# Edits at a Minibinder Interface: Worked Problems on a Phospholipid Transport Protein

The target is the phospholipid transport system substrate-binding protein from Burkholderiaceae, of which the sequence shown may be one domain.

Target sequence: MFSSVFKKFLVGLCVLGLGVSVSAYAETPEQLIRRLSSNVTTAIKTDAGLKNGSAARVMSYVDTNIMPYVDFRSMVGSVVGPAWGKASAAEQNELLVESKRYLARTYASSLKGGDITSIDVAPTNGNVVRTRINRNNGKPIAVTYSLRNSGGWKVYDVNVQGVSVISTFRSQFKPIADKSGVAGLTAYLKNKR

Starting binder, 63 residues: ESEAEFRQRLVDRLFDRYHRQERGEESPSDRFTPTERTIAKEYIAIFIGDEEAADRLEAILDQ

Modelled complex:
Amino acid sequence: MFSSVFKKFLVGLCVLGLGVSVSAYAETPEQLIRRLSSNVTTAIKTDAGLKNGSAARVMSYVDTNIMPYVDFRSMVGSVVGPAWGKASAAEQNELLVESKRYLARTYASSLKGGDITSIDVAPTNGNVVRTRINRNNGKPIAVTYSLRNSGGWKVYDVNVQGVSVISTFRSQFKPIADKSGVAGLTAYLKNKR
Amino acid sequence: ESEAEFRQRLVDRLFDRYHRQERGEESPSDRFTPTERTIAKEYIAIFIGDEEAADRLEAILDQ
């Protein structure tokens, strides 16, 4: 008989969970970035596709393991500027997909050869997490993540060596979107393979 | 001015010239200093994975 007794039992579990979960189970920004960084570091050492710079594998890994913690739609909108609001939902969605493919194609090879050796995550109590990416073949790269809580902590900006990723891509791509709209930028990224 | 603000201005100057060239427009006459070129080349090597764009940006730095 799972009727009344079962419902009372489930309701009791939900209430207990709500009373504790916000403080006990919520990751902080530091904990989130540390977990993702540790998982990425392990994955690039053990996954042949990531180790060899496979764009398809990089895109698949990012979609599954990283994108749930990134406000990617907001970031792309910030890069594009006013043209974003003039685009249809279908055009926006196509640009989101193609932007991910472009990033995977363009940057997957940076994982090749195991150049990244470790990621140091600085302690913080706030929503700005400083990291250092250590490499075999160069100086460490300073990367800072800005997070906001929107149904969970999500990255909304990344700073590399003191320069915002959003600002950089805006400088690179916004003029194209201004000239040719979101659809034109999508076509441009597709041609970059 | 902070280092971050300096680096951002450098990136903006670089891409402004990049897009002016695509539009057939004249670029500003001010040159990049040796220090600016060093910082910008490091940035291109780290951040600009598009080889064609990176090559053009490096060519702009050498003008």

Structures and verdicts alike are computed, not measured: each verdict rests on how a structure prediction model scores the interface, not on an assay, and whether any of these designs really binds is unknown.

## 1. D50E

Problem: The starting binder is the first parent sequence, meaning the best design so far. Its D50 sits in the loop between helices 2 and 3. Would you be able to tell me whether D50E damages the interface between this binder and the target?

Solution: No, it likely benefits binding, and the edit is carried forward. In the parent sequence, D50 lies against the target's K192 and forms a salt bridge with it. E50 keeps the negative charge and still packs against K192, but it also reaches the target's Y102. The salt bridge is absent from this mutant's modelled contacts, so they don't fully explain the gain. One plausible reason is that the longer side chain touches more of the target while staying acidic beside a lysine.

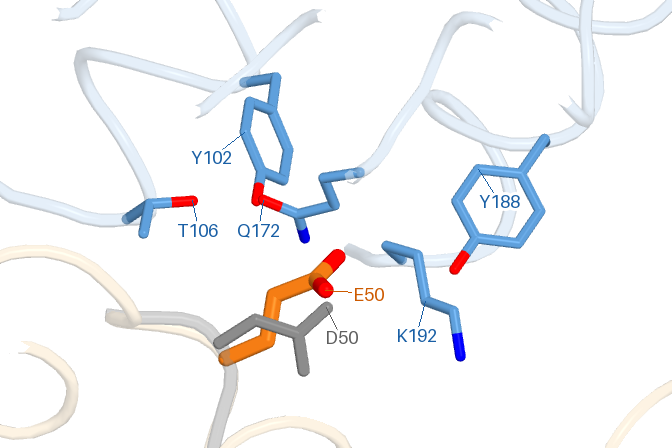
Close-up of D50E, with the old side chain in gray, the new one in orange and the target's Y102, T106, Q172, Y188 and K192 in blue. Dashes in these pictures mark polar contacts in a single prediction; the text goes by what most predictions agree on, which may be fewer bonds.

## 2. I46W

Problem: The parent sequence now carries D50E. I46 is on helix 2 of the binder. Give a verdict on I46W: tighter, looser, or same binding?

Solution: Much looser, by prediction, so I46 stays. In the parent sequence I46 makes only light contact with the target's V160 and Q161. With W46 the model no longer settles on a trustworthy placement, so no new contacts can be read. Tryptophan is far larger than isoleucine, and the likely trouble is that this spot has no room for the extra bulk.

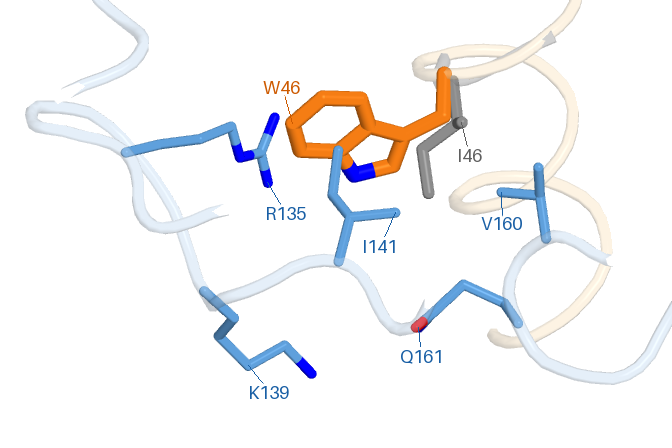
Close-up of I46W, the mutant laid onto the earlier design's pose, with the target's R135, K139, I141, V160 and Q161.

## 3. V11N

Problem: V11 of the binder is on helix 1. Tighter or looser binding after V11N?

Solution: Looser, the model predicts, and the edit is dropped. V11 lightly touches the target's V163, T168 and S171, and N11 lightly touches the same three. The contact list therefore doesn't separate the two. The chemistry suggests a reason: asparagine puts a polar amide where valine offered a greasy surface to V163.

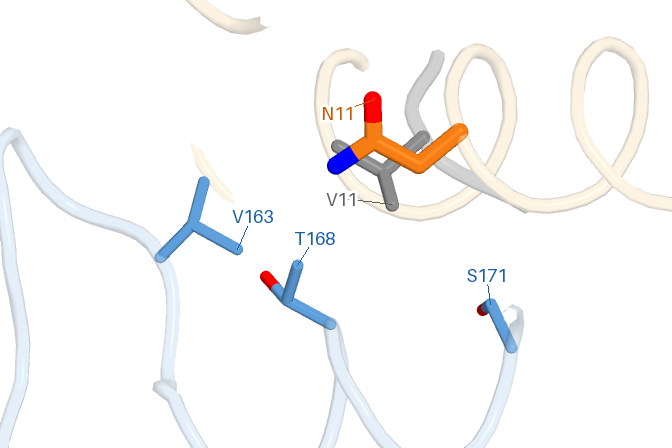
Close-up of V11N with the target's V163, T168 and S171.

## 4. Q8N

Problem: Q8 is also on helix 1 of the binder, and asparagine carries the same amide on a shorter side chain. Is Q8N a gain-of-affinity substitution?

Solution: No, it is predicted to reduce affinity, and Q8 is kept. Q8 has slight contact with the target's V163, S164, S167 and S171. The N8 mutant gives no reliable pose, so its contacts can't be compared. Since the amide is unchanged, the lost length is the likelier cause.

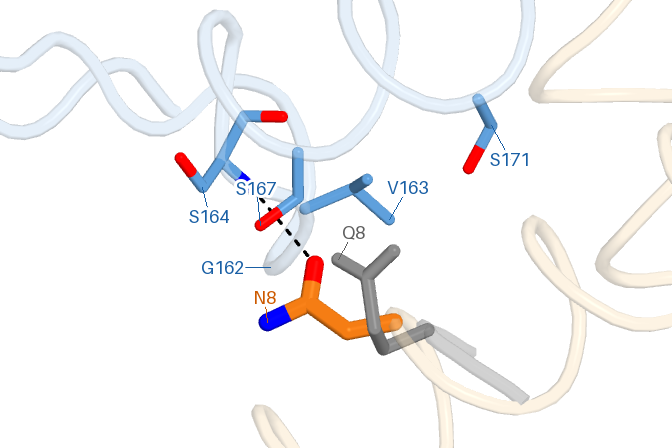
Close-up of Q8N with the target's G162, V163, S164, S167 and S171.

## 5. E52T

Problem: E52 is on helix 3 of the binder. Would E52T be a step backward for this binder?

Solution: Yes, binding is expected to worsen, and the edit goes no further. E52 forms a salt bridge with the target's K192. T52 has no lasting contact with the target at all. Threonine is short and uncharged, so the probable cost is the loss of a negative charge facing a lysine.

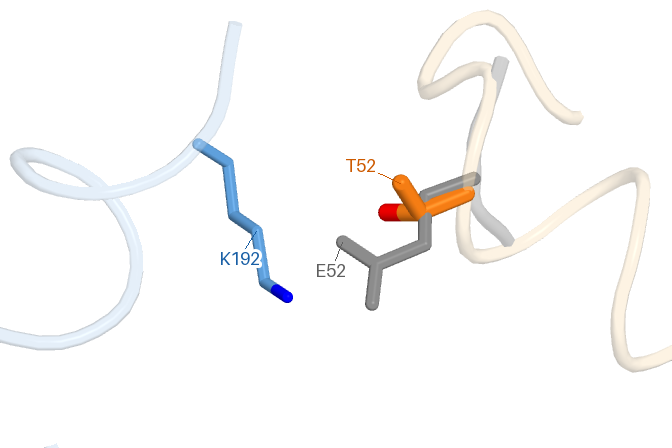
Close-up of E52T with the target's K192.

## 6. F15Y

Problem: F15 is on helix 1 of the binder. Tyrosine keeps the aromatic ring and adds a hydroxyl. Would you be able to tell me whether F15Y damages the interface between this binder and the target?

Solution: Yes, binding likely suffers, and badly, so F15 remains. In the parent sequence the phenyl ring packs against the target's S171 and Q172. For Y15 the model offers no dependable placement. The ring itself is retained, so the added polar hydroxyl, which also takes up space, is the natural suspect.

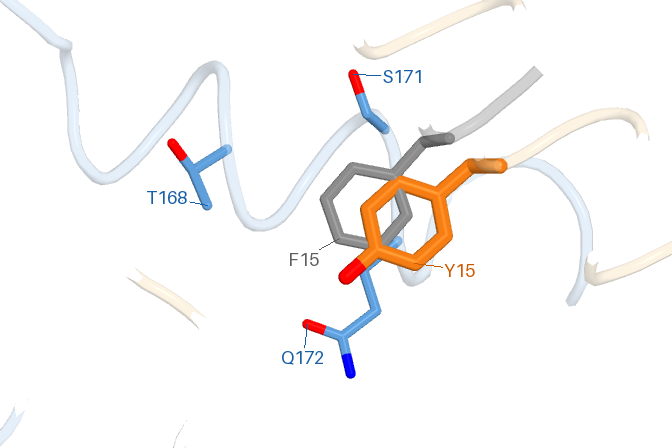
Close-up of F15Y with the target's T168, S171 and Q172.

## 7. Y43E

Problem: Y43 is on helix 2 of the binder. Give a verdict on Y43E: tighter, looser, or same binding?

Solution: Much looser, as modelled, and the parent sequence stands. Y43 packs on the target's V163 and T168 and also hydrogen-bonds to T168. The E43 mutant has no pose worth reading. A charged carboxylate is a poor partner for a greasy residue like V163, which probably accounts for some of the damage.

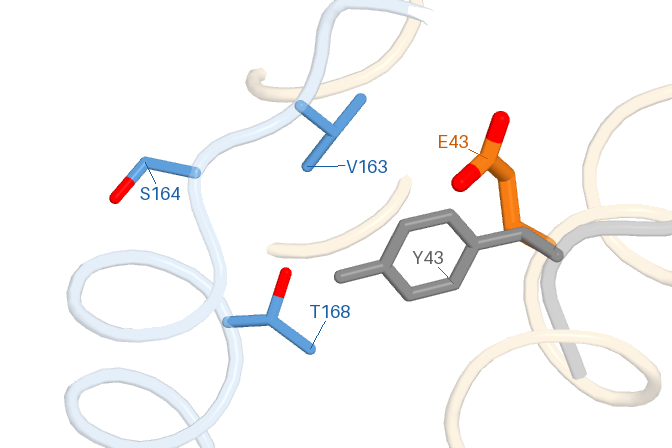
Close-up of Y43E with the target's V163, S164 and T168.

## 8. F47L

Problem: F47 is on helix 2 of the binder. Leucine is also greasy, but smaller and without a ring. Tighter or looser binding after F47L?

Solution: Tighter, by prediction, and the edit joins D50E in the parent sequence. F47 packs on the target's V160, V165 and T168, while its backbone hydrogen-bonds to the target's Y107. L47 keeps that backbone bond and the contact with V160, and now packs on the target's own V11. Elsewhere, the binder's E50 gains a hydrogen bond to the target's Q172. Perhaps a compact aliphatic side chain suits this valine-rich patch better than a flat ring.

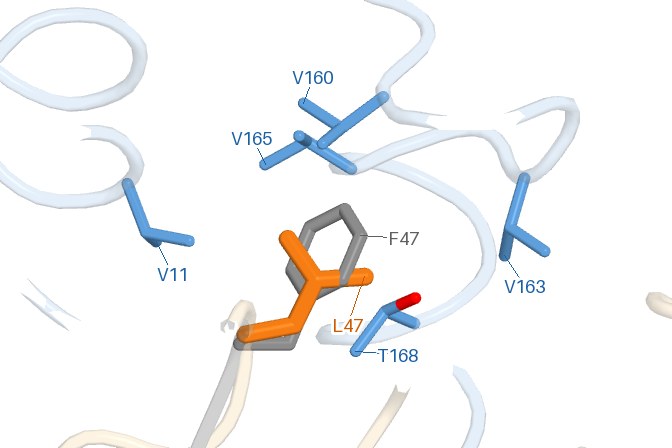
Close-up of F47L, the old binder laid onto the new pose, with the target's V11, V160, V163, V165 and T168.

## 9. A45L

Problem: The parent sequence now carries D50E + F47L. A45 is on helix 2 of the binder. Is A45L a gain-of-affinity substitution?

Solution: No, it is predicted to reduce affinity sharply, and A45 is retained. A45 only grazes the target's S4, K7 and K8. L45 leaves the model without a confident arrangement. Leucine is bulkier and greasier than alanine, and neither quality is an obvious match for a serine and two charged lysines.

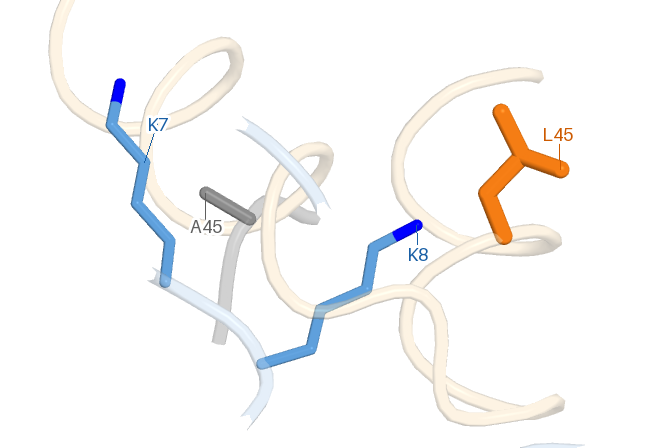
Close-up of A45L, the mutant laid onto the earlier design's pose, with the target's K7 and K8.

## 10. F15L

Problem: Back to F15 on helix 1 of the binder, this time with the ring removed. Would F15L be a step backward for this binder?

Solution: Yes, binding is expected to worsen, and F15 stays. F15 packs on the target's S171 and Q172, whereas L15 packs on Q172 alone. The whole pose also shifts. The binder's Q8 gains hydrogen bonds to T168 and to the backbone of S164, and its E22 gains a salt bridge with K192. Against that, R7 no longer packs on V163, and H19 loses its hydrogen bonds to the backbone of S171 and Q172. With so much moving, no single contact explains the result, though the smaller, ringless side chain probably covers less of the target.

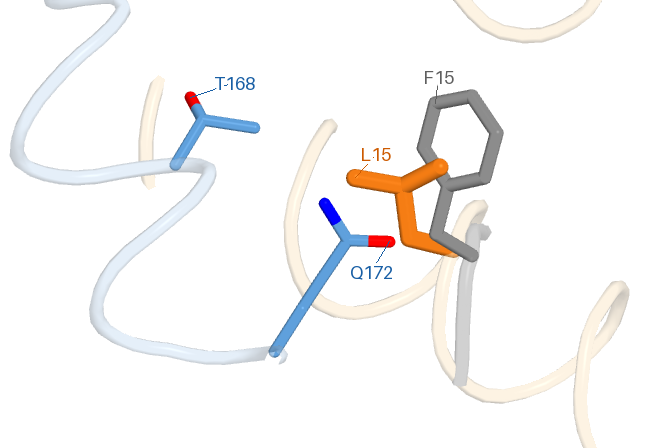
Close-up of F15L, the old binder laid onto the new pose, with the target's T168 and Q172.

## 11. H19F

Problem: H19 is on helix 1 of the binder. Would you be able to tell me whether H19F damages the interface between this binder and the target?

Solution: Yes, binding likely suffers, by a wide margin, and the edit is discarded. H19 hydrogen-bonds to the backbone of the target's S171 and Q172 and packs on P175. F19 yields no pose that can be trusted. Phenylalanine keeps an aromatic ring but its side chain can't hydrogen-bond, so the loss of those polar contacts is the likely reason.

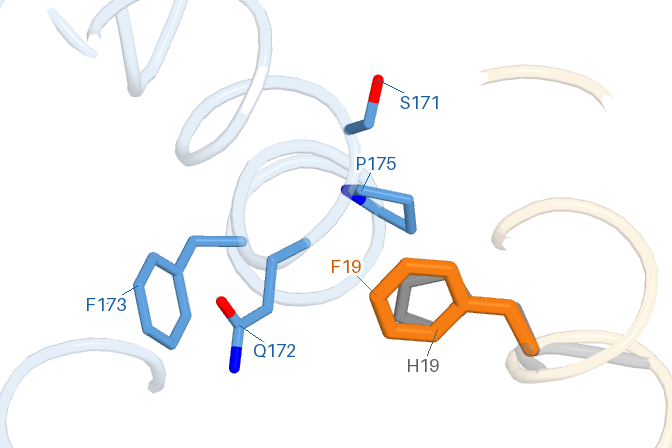
Close-up of H19F, the mutant laid onto the earlier design's pose, with the target's S171, Q172, F173 and P175.

## 12. L47Y

Problem: The binder's position 47, on helix 2, now holds leucine. Give a verdict on L47Y: tighter, looser, or same binding?

Solution: Much looser, the model predicts, so L47 is kept. L47 packs on the target's V11 and V160, with its backbone hydrogen-bonded to Y107. Y47 brings no confident placement. Tyrosine is both larger and more polar than leucine, a doubtful fit among valines.

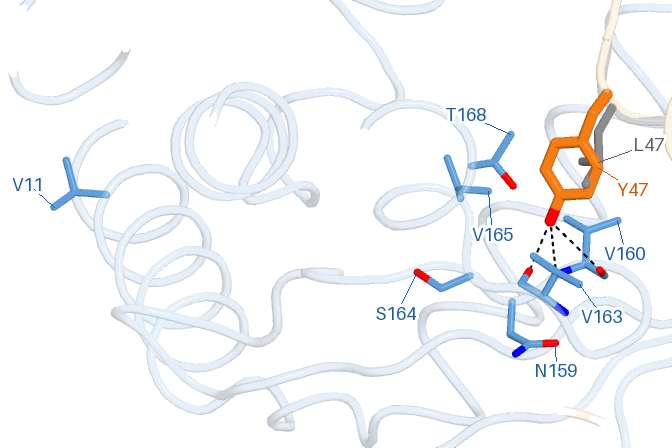
Close-up of L47Y with the target's V11, N159, V160, V163, S164, V165 and T168.

## 13. Y43Q

Problem: Y43 on helix 2 of the binder comes up again, now with a side chain that is polar but uncharged. Tighter or looser binding after Y43Q?

Solution: Much looser, by prediction, and Y43 remains. In the current parent sequence Y43 packs on the target's T168 and hydrogen-bonds to it. Q43 gives no reliable pose. Glutamine has no charge, so charge alone can't be what position 43 rejects. Polarity near V163 is the simpler reading for both Y43E and Y43Q.

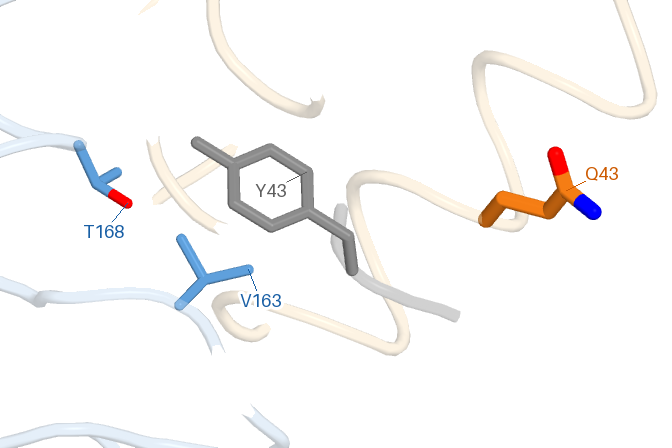
Close-up of Y43Q, the mutant laid onto the earlier design's pose, with the target's V163 and T168.

## 14. F15Y

Problem: This edit appeared in problem 6, but the parent sequence has since gained F47L. Is F15Y a gain-of-affinity substitution now?

Solution: No, it is again predicted to reduce affinity severely, and F15 holds its place. F15 still packs on the target's S171 and Q172, and Y15 still leaves the model unsure of the pose. The change at position 47 hasn't made the tyrosine hydroxyl any more welcome.

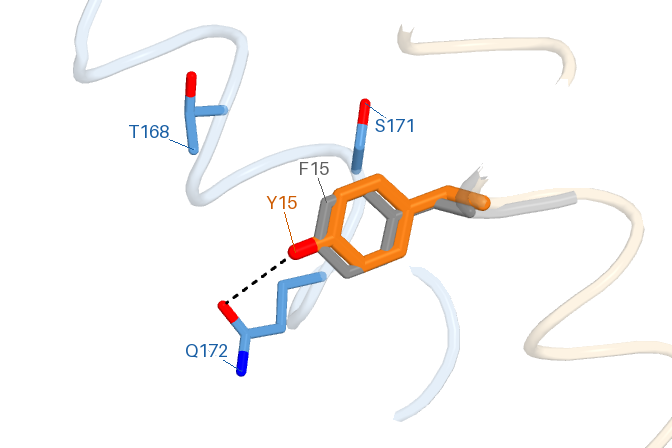
Close-up of F15Y with the target's T168, S171 and Q172.

## 15. Q8A

Problem: Q8 on helix 1 of the binder returns, losing its amide as well as its length. Would Q8A be a step backward for this binder?

Solution: Yes, binding is expected to worsen, and the edit is left behind. Q8 has faint contacts with the target's V163, S164, S167 and S171, and A8 keeps only the one with V163. Alanine is too short to reach the serines. Q8N was also predicted to be worse, which fits a need for glutamine's length.

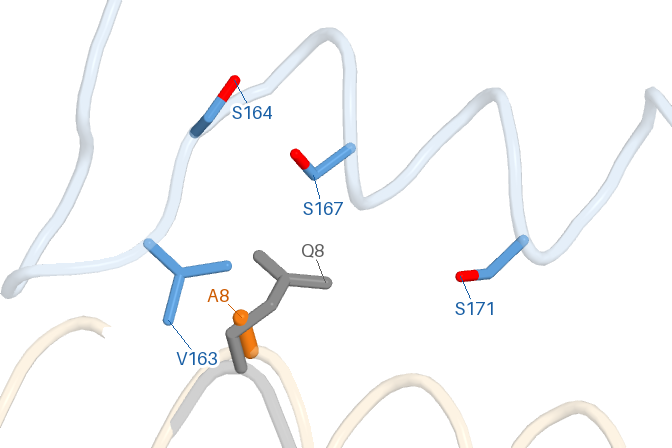
Close-up of Q8A with the target's V163, S164, S167 and S171.

## 16. I48D

Problem: I48 is in the loop just after helix 2 of the binder. Would you be able to tell me whether I48D damages the interface between this binder and the target?

Solution: Yes, binding likely suffers, and heavily, so I48 is kept. I48 makes slight contact with the target's K8, Y107, T168 and Q172. D48 produces no usable pose. Such light contacts don't account for so large a drop, but trading a greasy side chain for a charged one is a drastic change, and the nearby K8 evidently doesn't make up for it in the model.

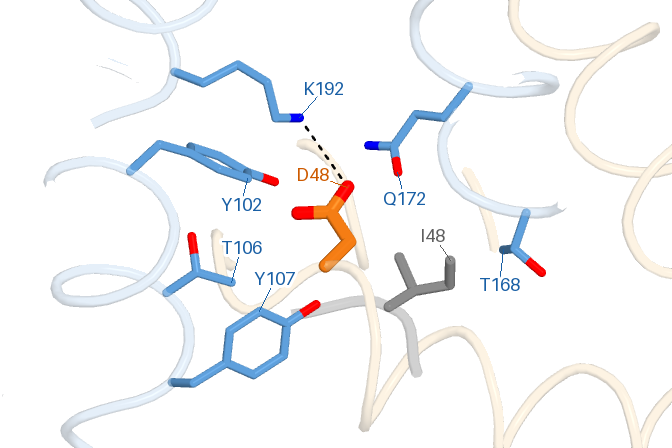
Close-up of I48D with the target's Y102, T106, Y107, T168, Q172 and K192.

## 17. Y43L

Problem: Position 43 on helix 2 of the binder comes up once more, this time with a greasy side chain in place of tyrosine. Give a verdict on Y43L: tighter, looser, or same binding?

Solution: Much tighter, by prediction, and the edit is carried forward. Y43 packs on the target's T168 and hydrogen-bonds to it. L43 gives up that bond and packs on V163 instead. Other binder residues gain contacts too: R7 hydrogen-bonds to the backbone of Q161, V11 packs on T168, and I46 packs on Q161. A likely reason is that an aliphatic side chain suits V163, where the polar E43 and Q43 did not.

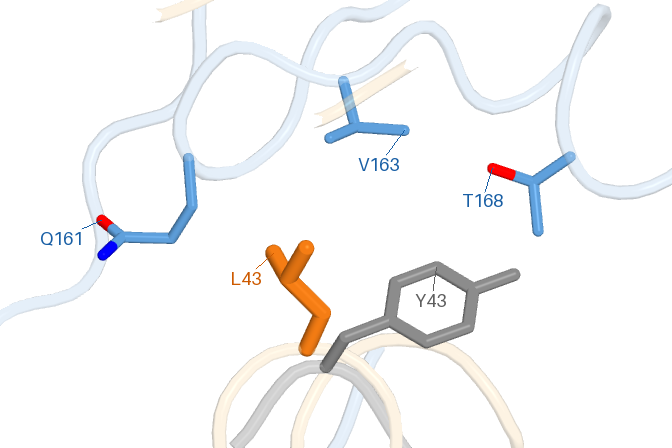
Close-up of Y43L with the target's Q161, V163 and T168.

## The best design

The best design overall is the starting binder with D50E + F47L + Y43L, and it is predicted to bind far better than the start.

Final sequence: ESEAEFRQRLVDRLFDRYHRQERGEESPSDRFTPTERTIAKELIAILIGEEEAADRLEAILDQ

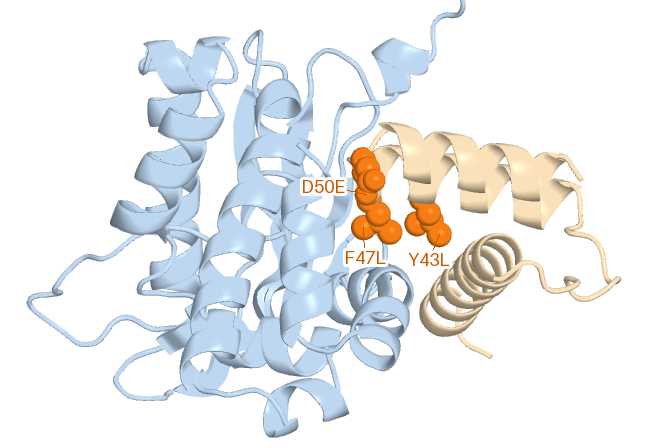
The whole final complex, with the target in pale blue, the binder in pale orange and the side chains that differ from the start as orange spheres.

## What this target wants from a binder

The predictions favor a greasy face on helix 2. Leucine does best of the side chains tried at positions 43 and 47, near the target's V160, V163 and T168. Polar replacements at 43 and tyrosine at 47 are predicted to be much worse. Position 46 favors isoleucine over bulky tryptophan, and position 45 favors small alanine over leucine.

On helix 1, the predictions favor a plain phenyl ring at 15, against S171 and Q172: an added hydroxyl costs much, and losing the ring costs something too. They also favor histidine at 19, which can hydrogen-bond to the backbone of S171 and Q172, glutamine at 8, where shorter side chains fall short, and valine rather than asparagine at 11. D12 and R7 hydrogen-bond to the target in the final model, but neither was varied, so their worth is untested.

Near the target's K192, the predictions favor acid. Glutamate at 50 is preferred to aspartate, and in the final model both E50 and E52 form salt bridges with K192. Threonine at 52 is predicted to be worse. Acid is no general remedy, though: it is predicted to do great harm at 43 and 48.

What to avoid, then, is polarity beside the valines, extra bulk on helix 2, and the loss of charge facing K192. Most of these lessons rest on one or two substitutions per position, and where the model gave no confident pose, the reasons remain inferences.